# Designing a minibinder for a Hyphomicrobiales surface antigen domain-containing protein

Target sequence: MTGRLTGGLVGDRSKSRAASETVSAAAAALYAAWQVDDLGRQLDDGDRRLAAEADFVALETGGAGIARDWHNPATGRHGQVTPGPAYAVNQYTCRDFVDAVVVDSRRETRRSTACRQPDGSWRPIS

Starting binder sequence: DSDEFLLRFLLKELRSYFDEARVSFRRFPASEDEESFRKFSESFIERVREEFKPFFKEHGADDPFKDQIDIRIEIFLHKLRNQ

In silico complex, binder last:
């Protein structure tokens, strides 16, 4: 039996969640990479969205070697992303980056490269 | 479609080739010499061109994947240069 909540919800956190999903358009390719990654499949969708948004912010504005943390209060999971130096490849700007996630008390890492697209998004290359 | 499938296959093969090359490069620490690294890079580009030439030749005159492959070769060489 489907459980539906019917009630006046005013000023709840749904604006926050909807805005996060909307803002992730710039991180859409990063989110898609999390969905098919072996480490990412151990996470919930909320975790993957937070991780992808952290990846985008780190790639777009983060200093090389400076970790940016994310934390999902709904699941208690957390991780960090550390971008490398930016370098030019033809007309693109690219960066390596390392994601770390704590899963079942184990720290797991993923190493990736992404390049900034003309539309301002970042696309994972490898 | 078949072009997307082929691109994914080629990119997987290219990544595997780069992983093998990283192991081989570590076996030649003389690469600290800039001339030696330059010669390695030129030889590496030629080997990549030969290794993947049958795929490109089989697909005709223009290769819609050229930018995708070129960016990955350039990224690999960049990483080797900055080790």

Every structure and every change in binding described here is a computed prediction, not a measurement.

## Helix 3 and the target's strands

Problem: Is the I75P variant predicted to improve on the parent, the best design so far, for binding the target?

Solution: No, it is a predicted step backward. The binder's Ile75, in helix 3, packs against the target's Val89, Cys94, Thr113, Cys115 and Ile125. With proline, the binder has no reliable placement. Proline offers less hydrophobic bulk and cannot donate a backbone hydrogen bond, so it probably harms both the packing and the helix.

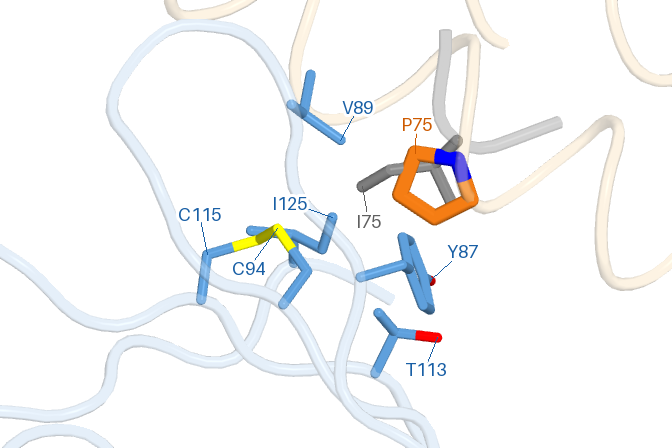
I75P near the target's Val89, Cys94 and Ile125, with the old side chain gray, the new one orange and target residues blue. Each close-up shows one of several predicted models, with close polar atoms joined by dashes; only those that persist from model to model count as bonds in the text.

Problem: May I ask whether K79T is bad news for binding?

Solution: Yes, the prediction is bad news. The binder's Lys79 forms a salt bridge with the target's Asp96 and a hydrogen bond to its Thr113, while the variant cannot be placed with confidence. Threonine is short and uncharged, so it likely fails to reach these partners.

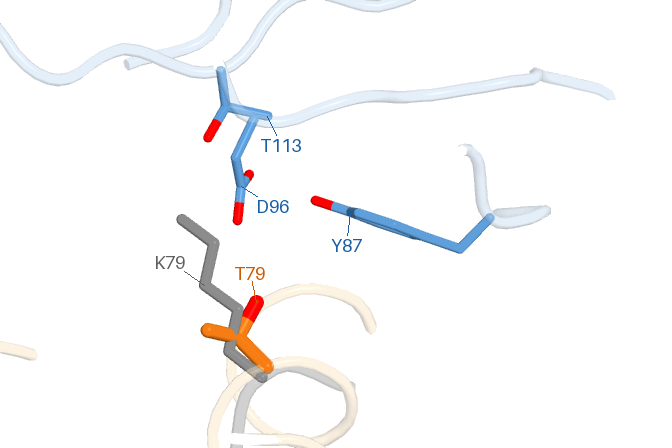
K79T beside the target's Tyr87, Asp96 and Thr113.

Problem: Does the variant with I71Y, R72G, E74I and K79R show enhanced affinity over the parent?

Solution: No, predicted affinity is diminished. In the parent, Ile71 rests on the target's Tyr92 and Cys115, Glu74 lies against its Val89, and Arg72 packs on its Ile125 and hydrogen-bonds to that residue's backbone. Replacing these and Lys79 leaves no dependable complex. Glycine removes a side chain and may loosen the helix, but no single substitution can be blamed.

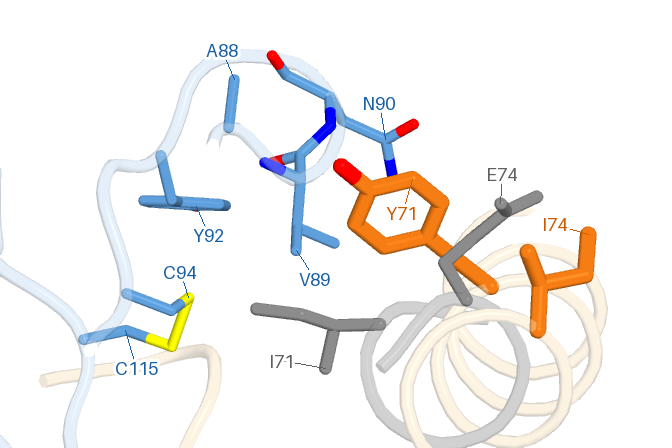
I71Y and E74I near the target's Val89, Tyr92 and Cys115.

## The binder's loop and helices

Problem: What is the expected binding outcome of D33T relative to the parent?

Solution: It is likely comparable, and the parent stays. Position 33 lies in a binder loop, where neither aspartate nor threonine keeps in contact with the target. That probably explains why removing the charge matters so little.

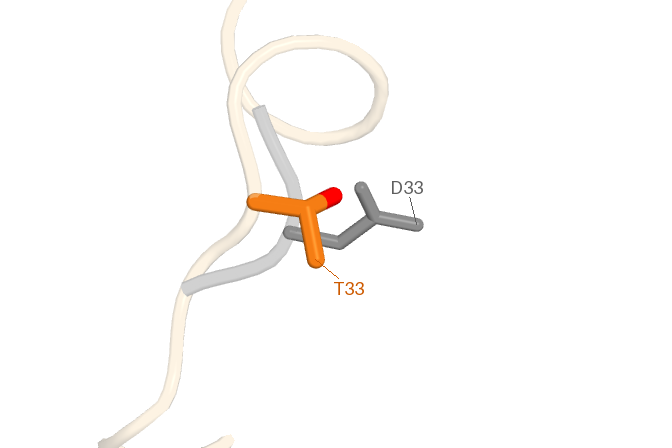
D33T, with no target residue close enough to be drawn.

Problem: Is the variant with R72Q and E74H an improvement over the parent?

Solution: No, it is modelled as a step backward. The binder's contacts from Arg72 to the target's Ile125 and from Glu74 to its Val89 give way to an uncertain arrangement. Glutamine can donate hydrogen bonds but is shorter than arginine, and histidine puts a rigid ring in place of a flexible acid. Either could be responsible.

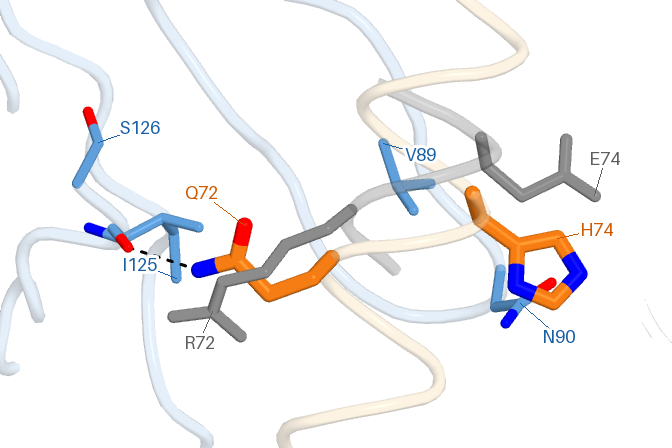
E74H and R72Q beside the target's Val89, Asn90 and Ile125.

Problem: Would R15K, R38E, F44M and D70M together be bad news for binding?

Solution: No, the prediction is neither good nor bad, so none is carried forward. Binder position 15 is in helix 1, positions 38 and 44 in helix 2, and position 70 in helix 3. None holds a lasting target contact before or after, which may be why even a charge reversal is tolerated.

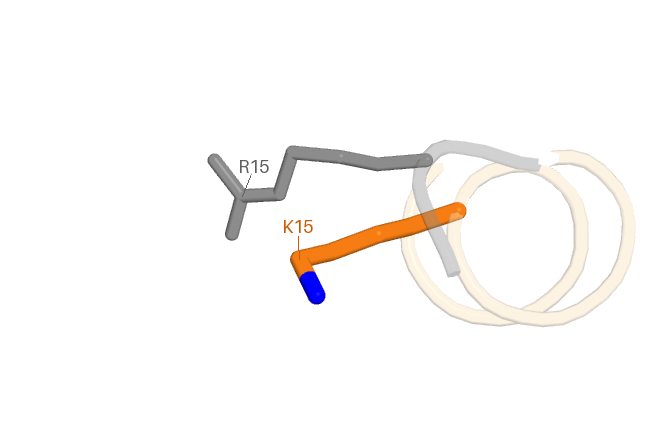
R15K, with no target residue near enough to appear.

## The contact face of helix 3

Problem: Does combining I71F, R72Y, E74D and H78L enhance affinity over the parent?

Solution: No, computed affinity is diminished. The parent's His78 packs on the target's Tyr87, while its positions 71, 72 and 74 meet the target's Tyr92, Ile125 and Val89. The variant finds no convincing fit. Aromatic rings at 71 and 72 may crowd the interface, though this round cannot judge any substitution individually.

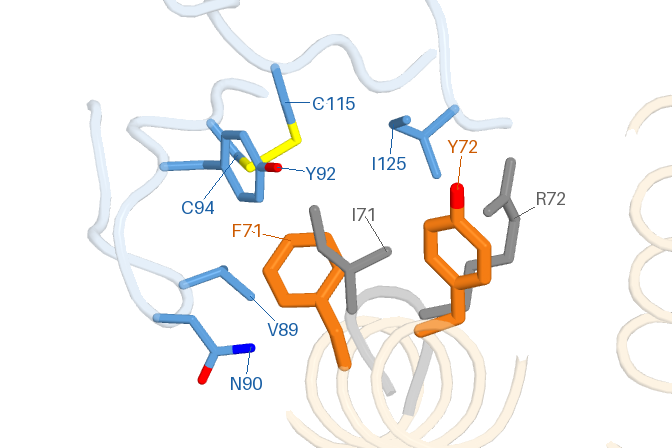
I71F and R72Y near the target's Tyr92, Cys115 and Ile125.

Problem: What outcome is expected from R72G, E74V, I75L and K79E relative to the parent?

Solution: Binding is likely impaired. All of these binder positions touch the target in the parent, but the variant's position is unresolved. Glutamate at 79 would face the target's Asp96 with a like charge, and glycine at 72 has no side chain to offer the target's Ile125. Both are plausible causes, although the hydrophobic substitutions may contribute.

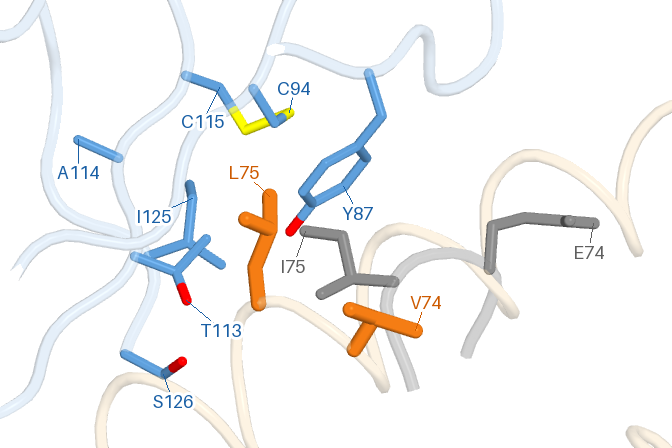
I75L and E74V near the target's Tyr87, Cys94, Cys115 and Ile125.

Problem: Is the variant with R72K and K79R an improvement over the parent?

Solution: No, it is a predicted step backward. Both binder positions stay positive, yet the parent's links to the target's Ile125, Asp96 and Thr113 can no longer be traced in a trustworthy model. Lysine's compact amine and arginine's flat guanidinium differ in reach and bonding geometry, so charge alone seems insufficient at one or both sites.

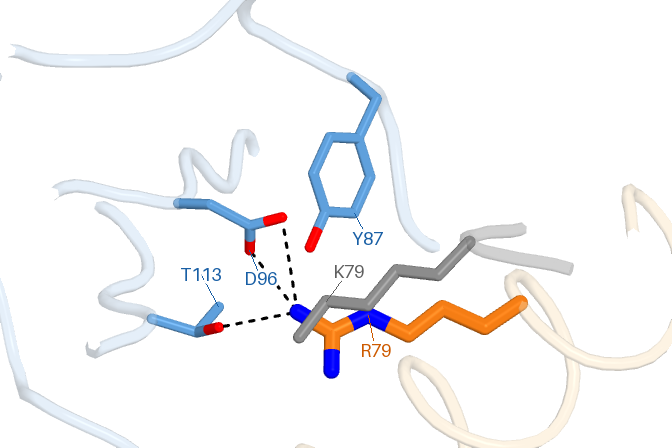
K79R beside the target's Tyr87, Asp96 and Thr113.

Problem: May I ask whether I71K with K79R is bad news for binding?

Solution: Yes, the modelled result is bad news, with no settled binding mode. Lysine at binder position 71 brings a charge to where isoleucine packs on the target's Tyr92 and Cys115, which is probably costly. Arginine at 79 could also disturb the pairing with the target's Asp96.

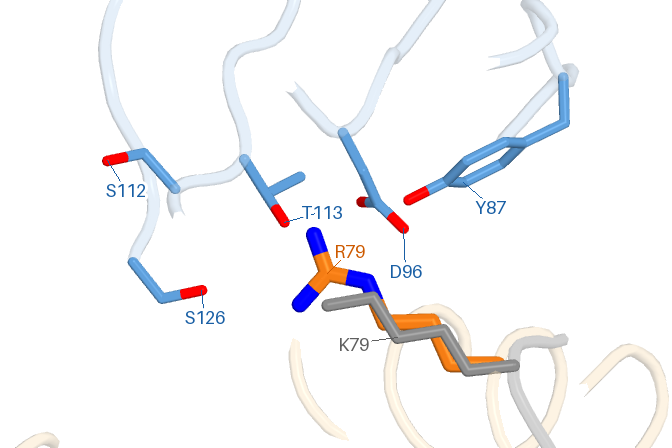
K79R near the target's Asp96, Thr113 and Ser126.

## Around the target's Val89 and Ile125

Problem: Does the E74D variant show enhanced affinity over the parent?

Solution: Yes, predicted affinity is enhanced, and this variant becomes the parent. The binder's Asp74 still packs on the target's Val89 and adds a hydrogen bond to Asn90, in a target loop. Being one carbon shorter than glutamate, it appears to hold the same charge at a better distance. E74D is also part of the setback in round 7, which suggests that its companions there do the damage.

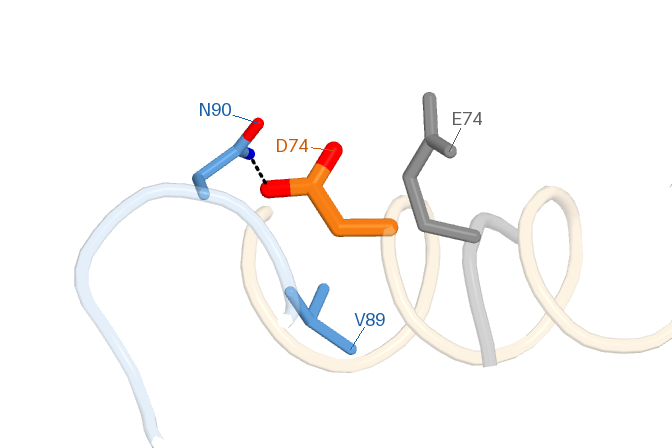
E74D beside the target's Val89 and Asn90.

Problem: What is the expected outcome of R22Y, I71N, D74F and I75M relative to the parent?

Solution: Binding is likely to be severely impaired, and no credible complex emerges. In this parent, Ile71 packs on the target's Tyr92 and Ile125, and Ile75 on its Val89 and Ile125. Polar asparagine and longer methionine may suit that patch poorly, while phenylalanine cannot keep Asp74's hydrogen bond to the target's Asn90. The binder's Arg22, in helix 1, has no regular contact to lose.

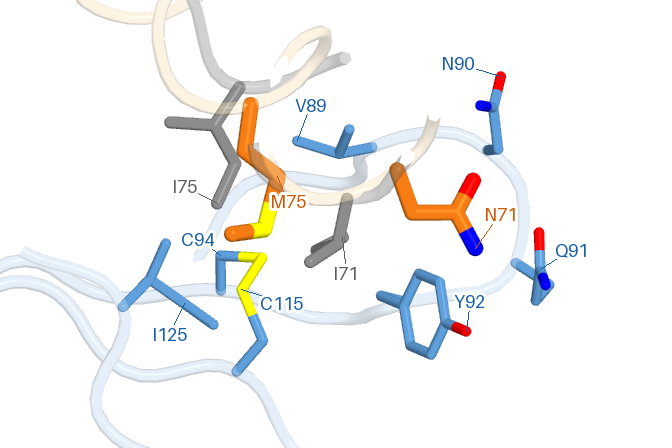
I75M and I71N near the target's Val89, Tyr92 and Ile125.

Problem: Is the variant with Q68W and R72F an improvement over the parent?

Solution: No, it is predicted to be a large step backward. The parent's Gln68 only grazes the target's Arg123, while its Arg72 packs on and hydrogen-bonds to the target's Ile125. The variant cannot be positioned reliably. Phenylalanine's side chain cannot make that bond, and tryptophan may be too bulky nearby in helix 3.

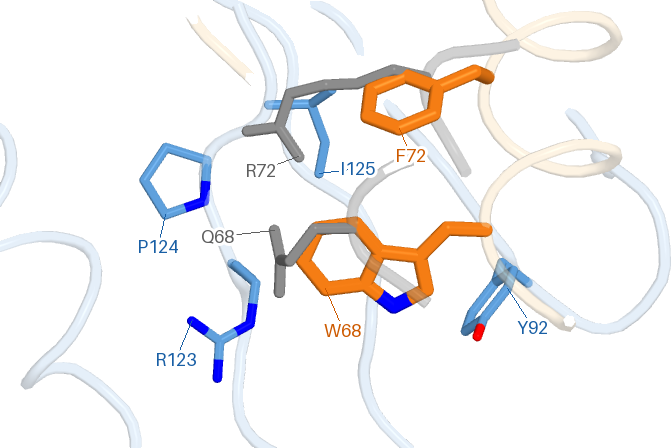
Q68W and R72F near the target's Arg123, Pro124 and Ile125.

Problem: Would I71L with I75V be bad news for binding?

Solution: No, the prediction is good news, and both substitutions pass into the new parent. The binder's Leu71 keeps the target's Tyr92 and trades its Ile125 for Cys115, while the smaller Val75 still meets the target's Val89 and Ile125. Elsewhere, the binder's Glu4 gains a salt bridge with the target's Arg123, and its Gln68 a hydrogen bond to the target's Gln117.

There are costs. The binder's Arg72 loses its backbone hydrogen bond and nears the like-charged target Arg123, and its Asp74 slips off the target's Val89. The pair probably lets the helix settle a little differently, though neither substitution can be credited alone.

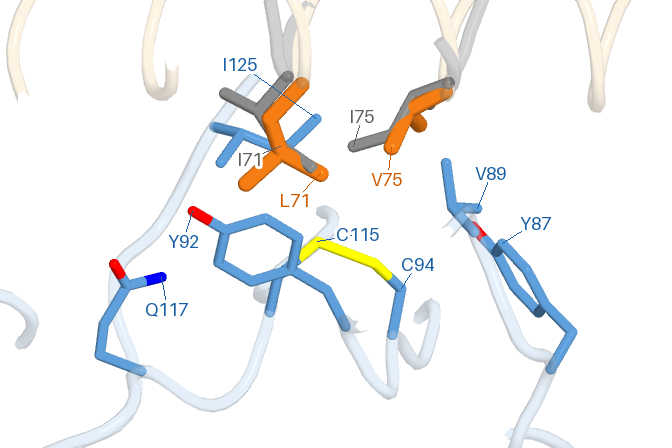
I75V and I71L among the target's Val89, Tyr92, Cys115 and Ile125.

## Helix 1 alongside helix 3

Problem: Does the variant with E4D, D67K, L71V and K79R show enhanced affinity over the parent?

Solution: No, computed affinity is greatly diminished, and the binding mode becomes unclear. Shortening the binder's Glu4 may break its salt bridge with the target's Arg123, and valine at 71 may fall short of the target's Tyr92 and Cys115. The binder's Asp67 only brushes that tyrosine. K79R again accompanies a setback but is never tested alone.

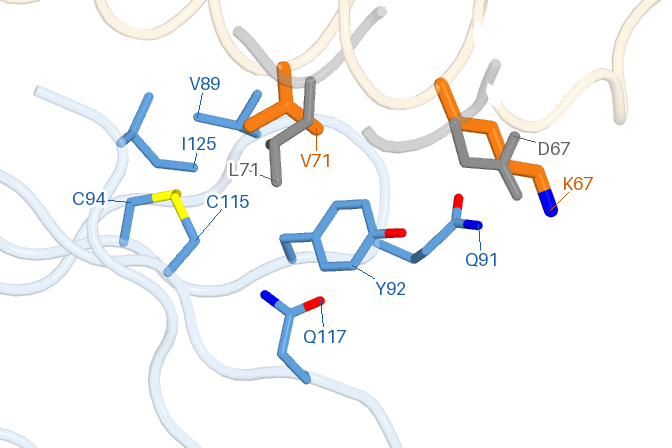
L71V and D67K near the target's Tyr92, Cys115 and Gln117.

Problem: What outcome is expected from F5V, K12R, L14A and R15K relative to the parent?

Solution: Binding is likely improved, and all are kept. Where the binder's Lys12 has no stable contact, Arg12 packs on the target's helical Val36. The binder's unchanged Arg8 now meets the target's Ala32, and its Arg72 is no longer close to the target's Arg123. Binder positions 5, 14 and 15 make no steady contact before or after. Arginine's long chain may help helix 1 lie against the target, but the gain belongs to the whole group.

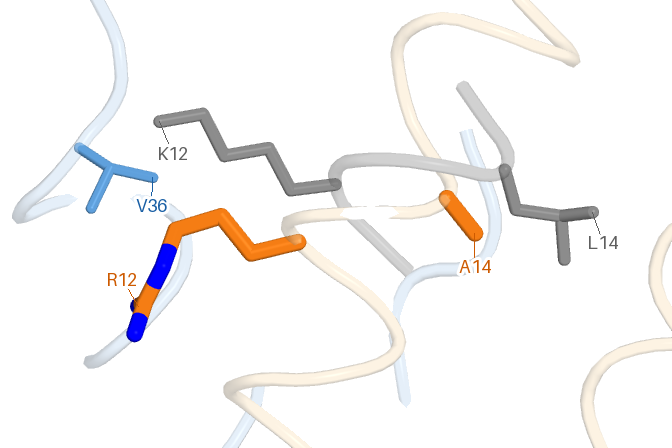
K12R and L14A, shown with the target's Val36.

## The interface as a whole

The best design carries F5V, K12R, L14A, R15K, I71L, E74D and I75V. It is predicted to bind far better than the start, with a confidently modelled interface.

Final binder sequence: DSDEVLLRFLLREAKSYFDEARVSFRRFPASEDEESFRKFSESFIERVREEFKPFFKEHGADDPFKDQIDLRIDVFLHKLRNQ

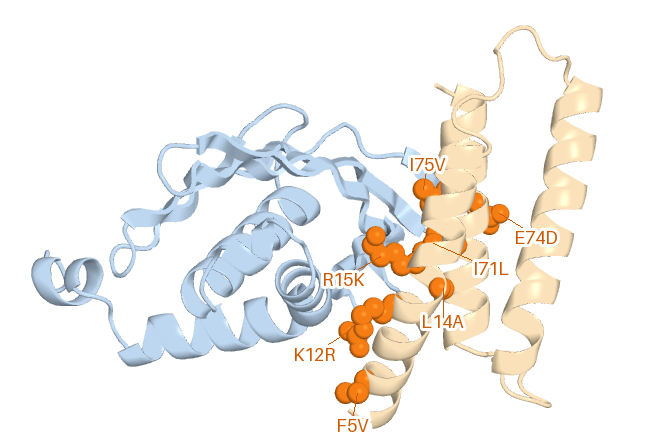
The final complex, with the target pale blue, the binder pale orange and side chains that differ from the start as orange spheres.

The predictions favor an intact helix 3 with modest aliphatic side chains, the binder's Leu71 and Val75, against the target's Val89, Tyr92, Cys115 and Ile125. Around them, they favor a short acid at binder position 74 for the target's Asn90 and lysine at 79 for its Asp96 and Thr113. The binder's Arg72 packs on the target's Ile125 and now hydrogen-bonds to its Pro124 backbone, Gln68 bonds to the target's Gln117, and His78 rests on the target's Tyr87 and Val89. Helix 1 contributes Glu4 for the target's Arg123, and Arg8 and Arg12 for its Ala32 and Val36.

The predictions argue against proline at binder position 75 and threonine at 79. With less certainty, since these changes come in groups, they also disfavor aromatic or polar residues at 71, any tested replacement of Arg72, and arginine or an acid at 79.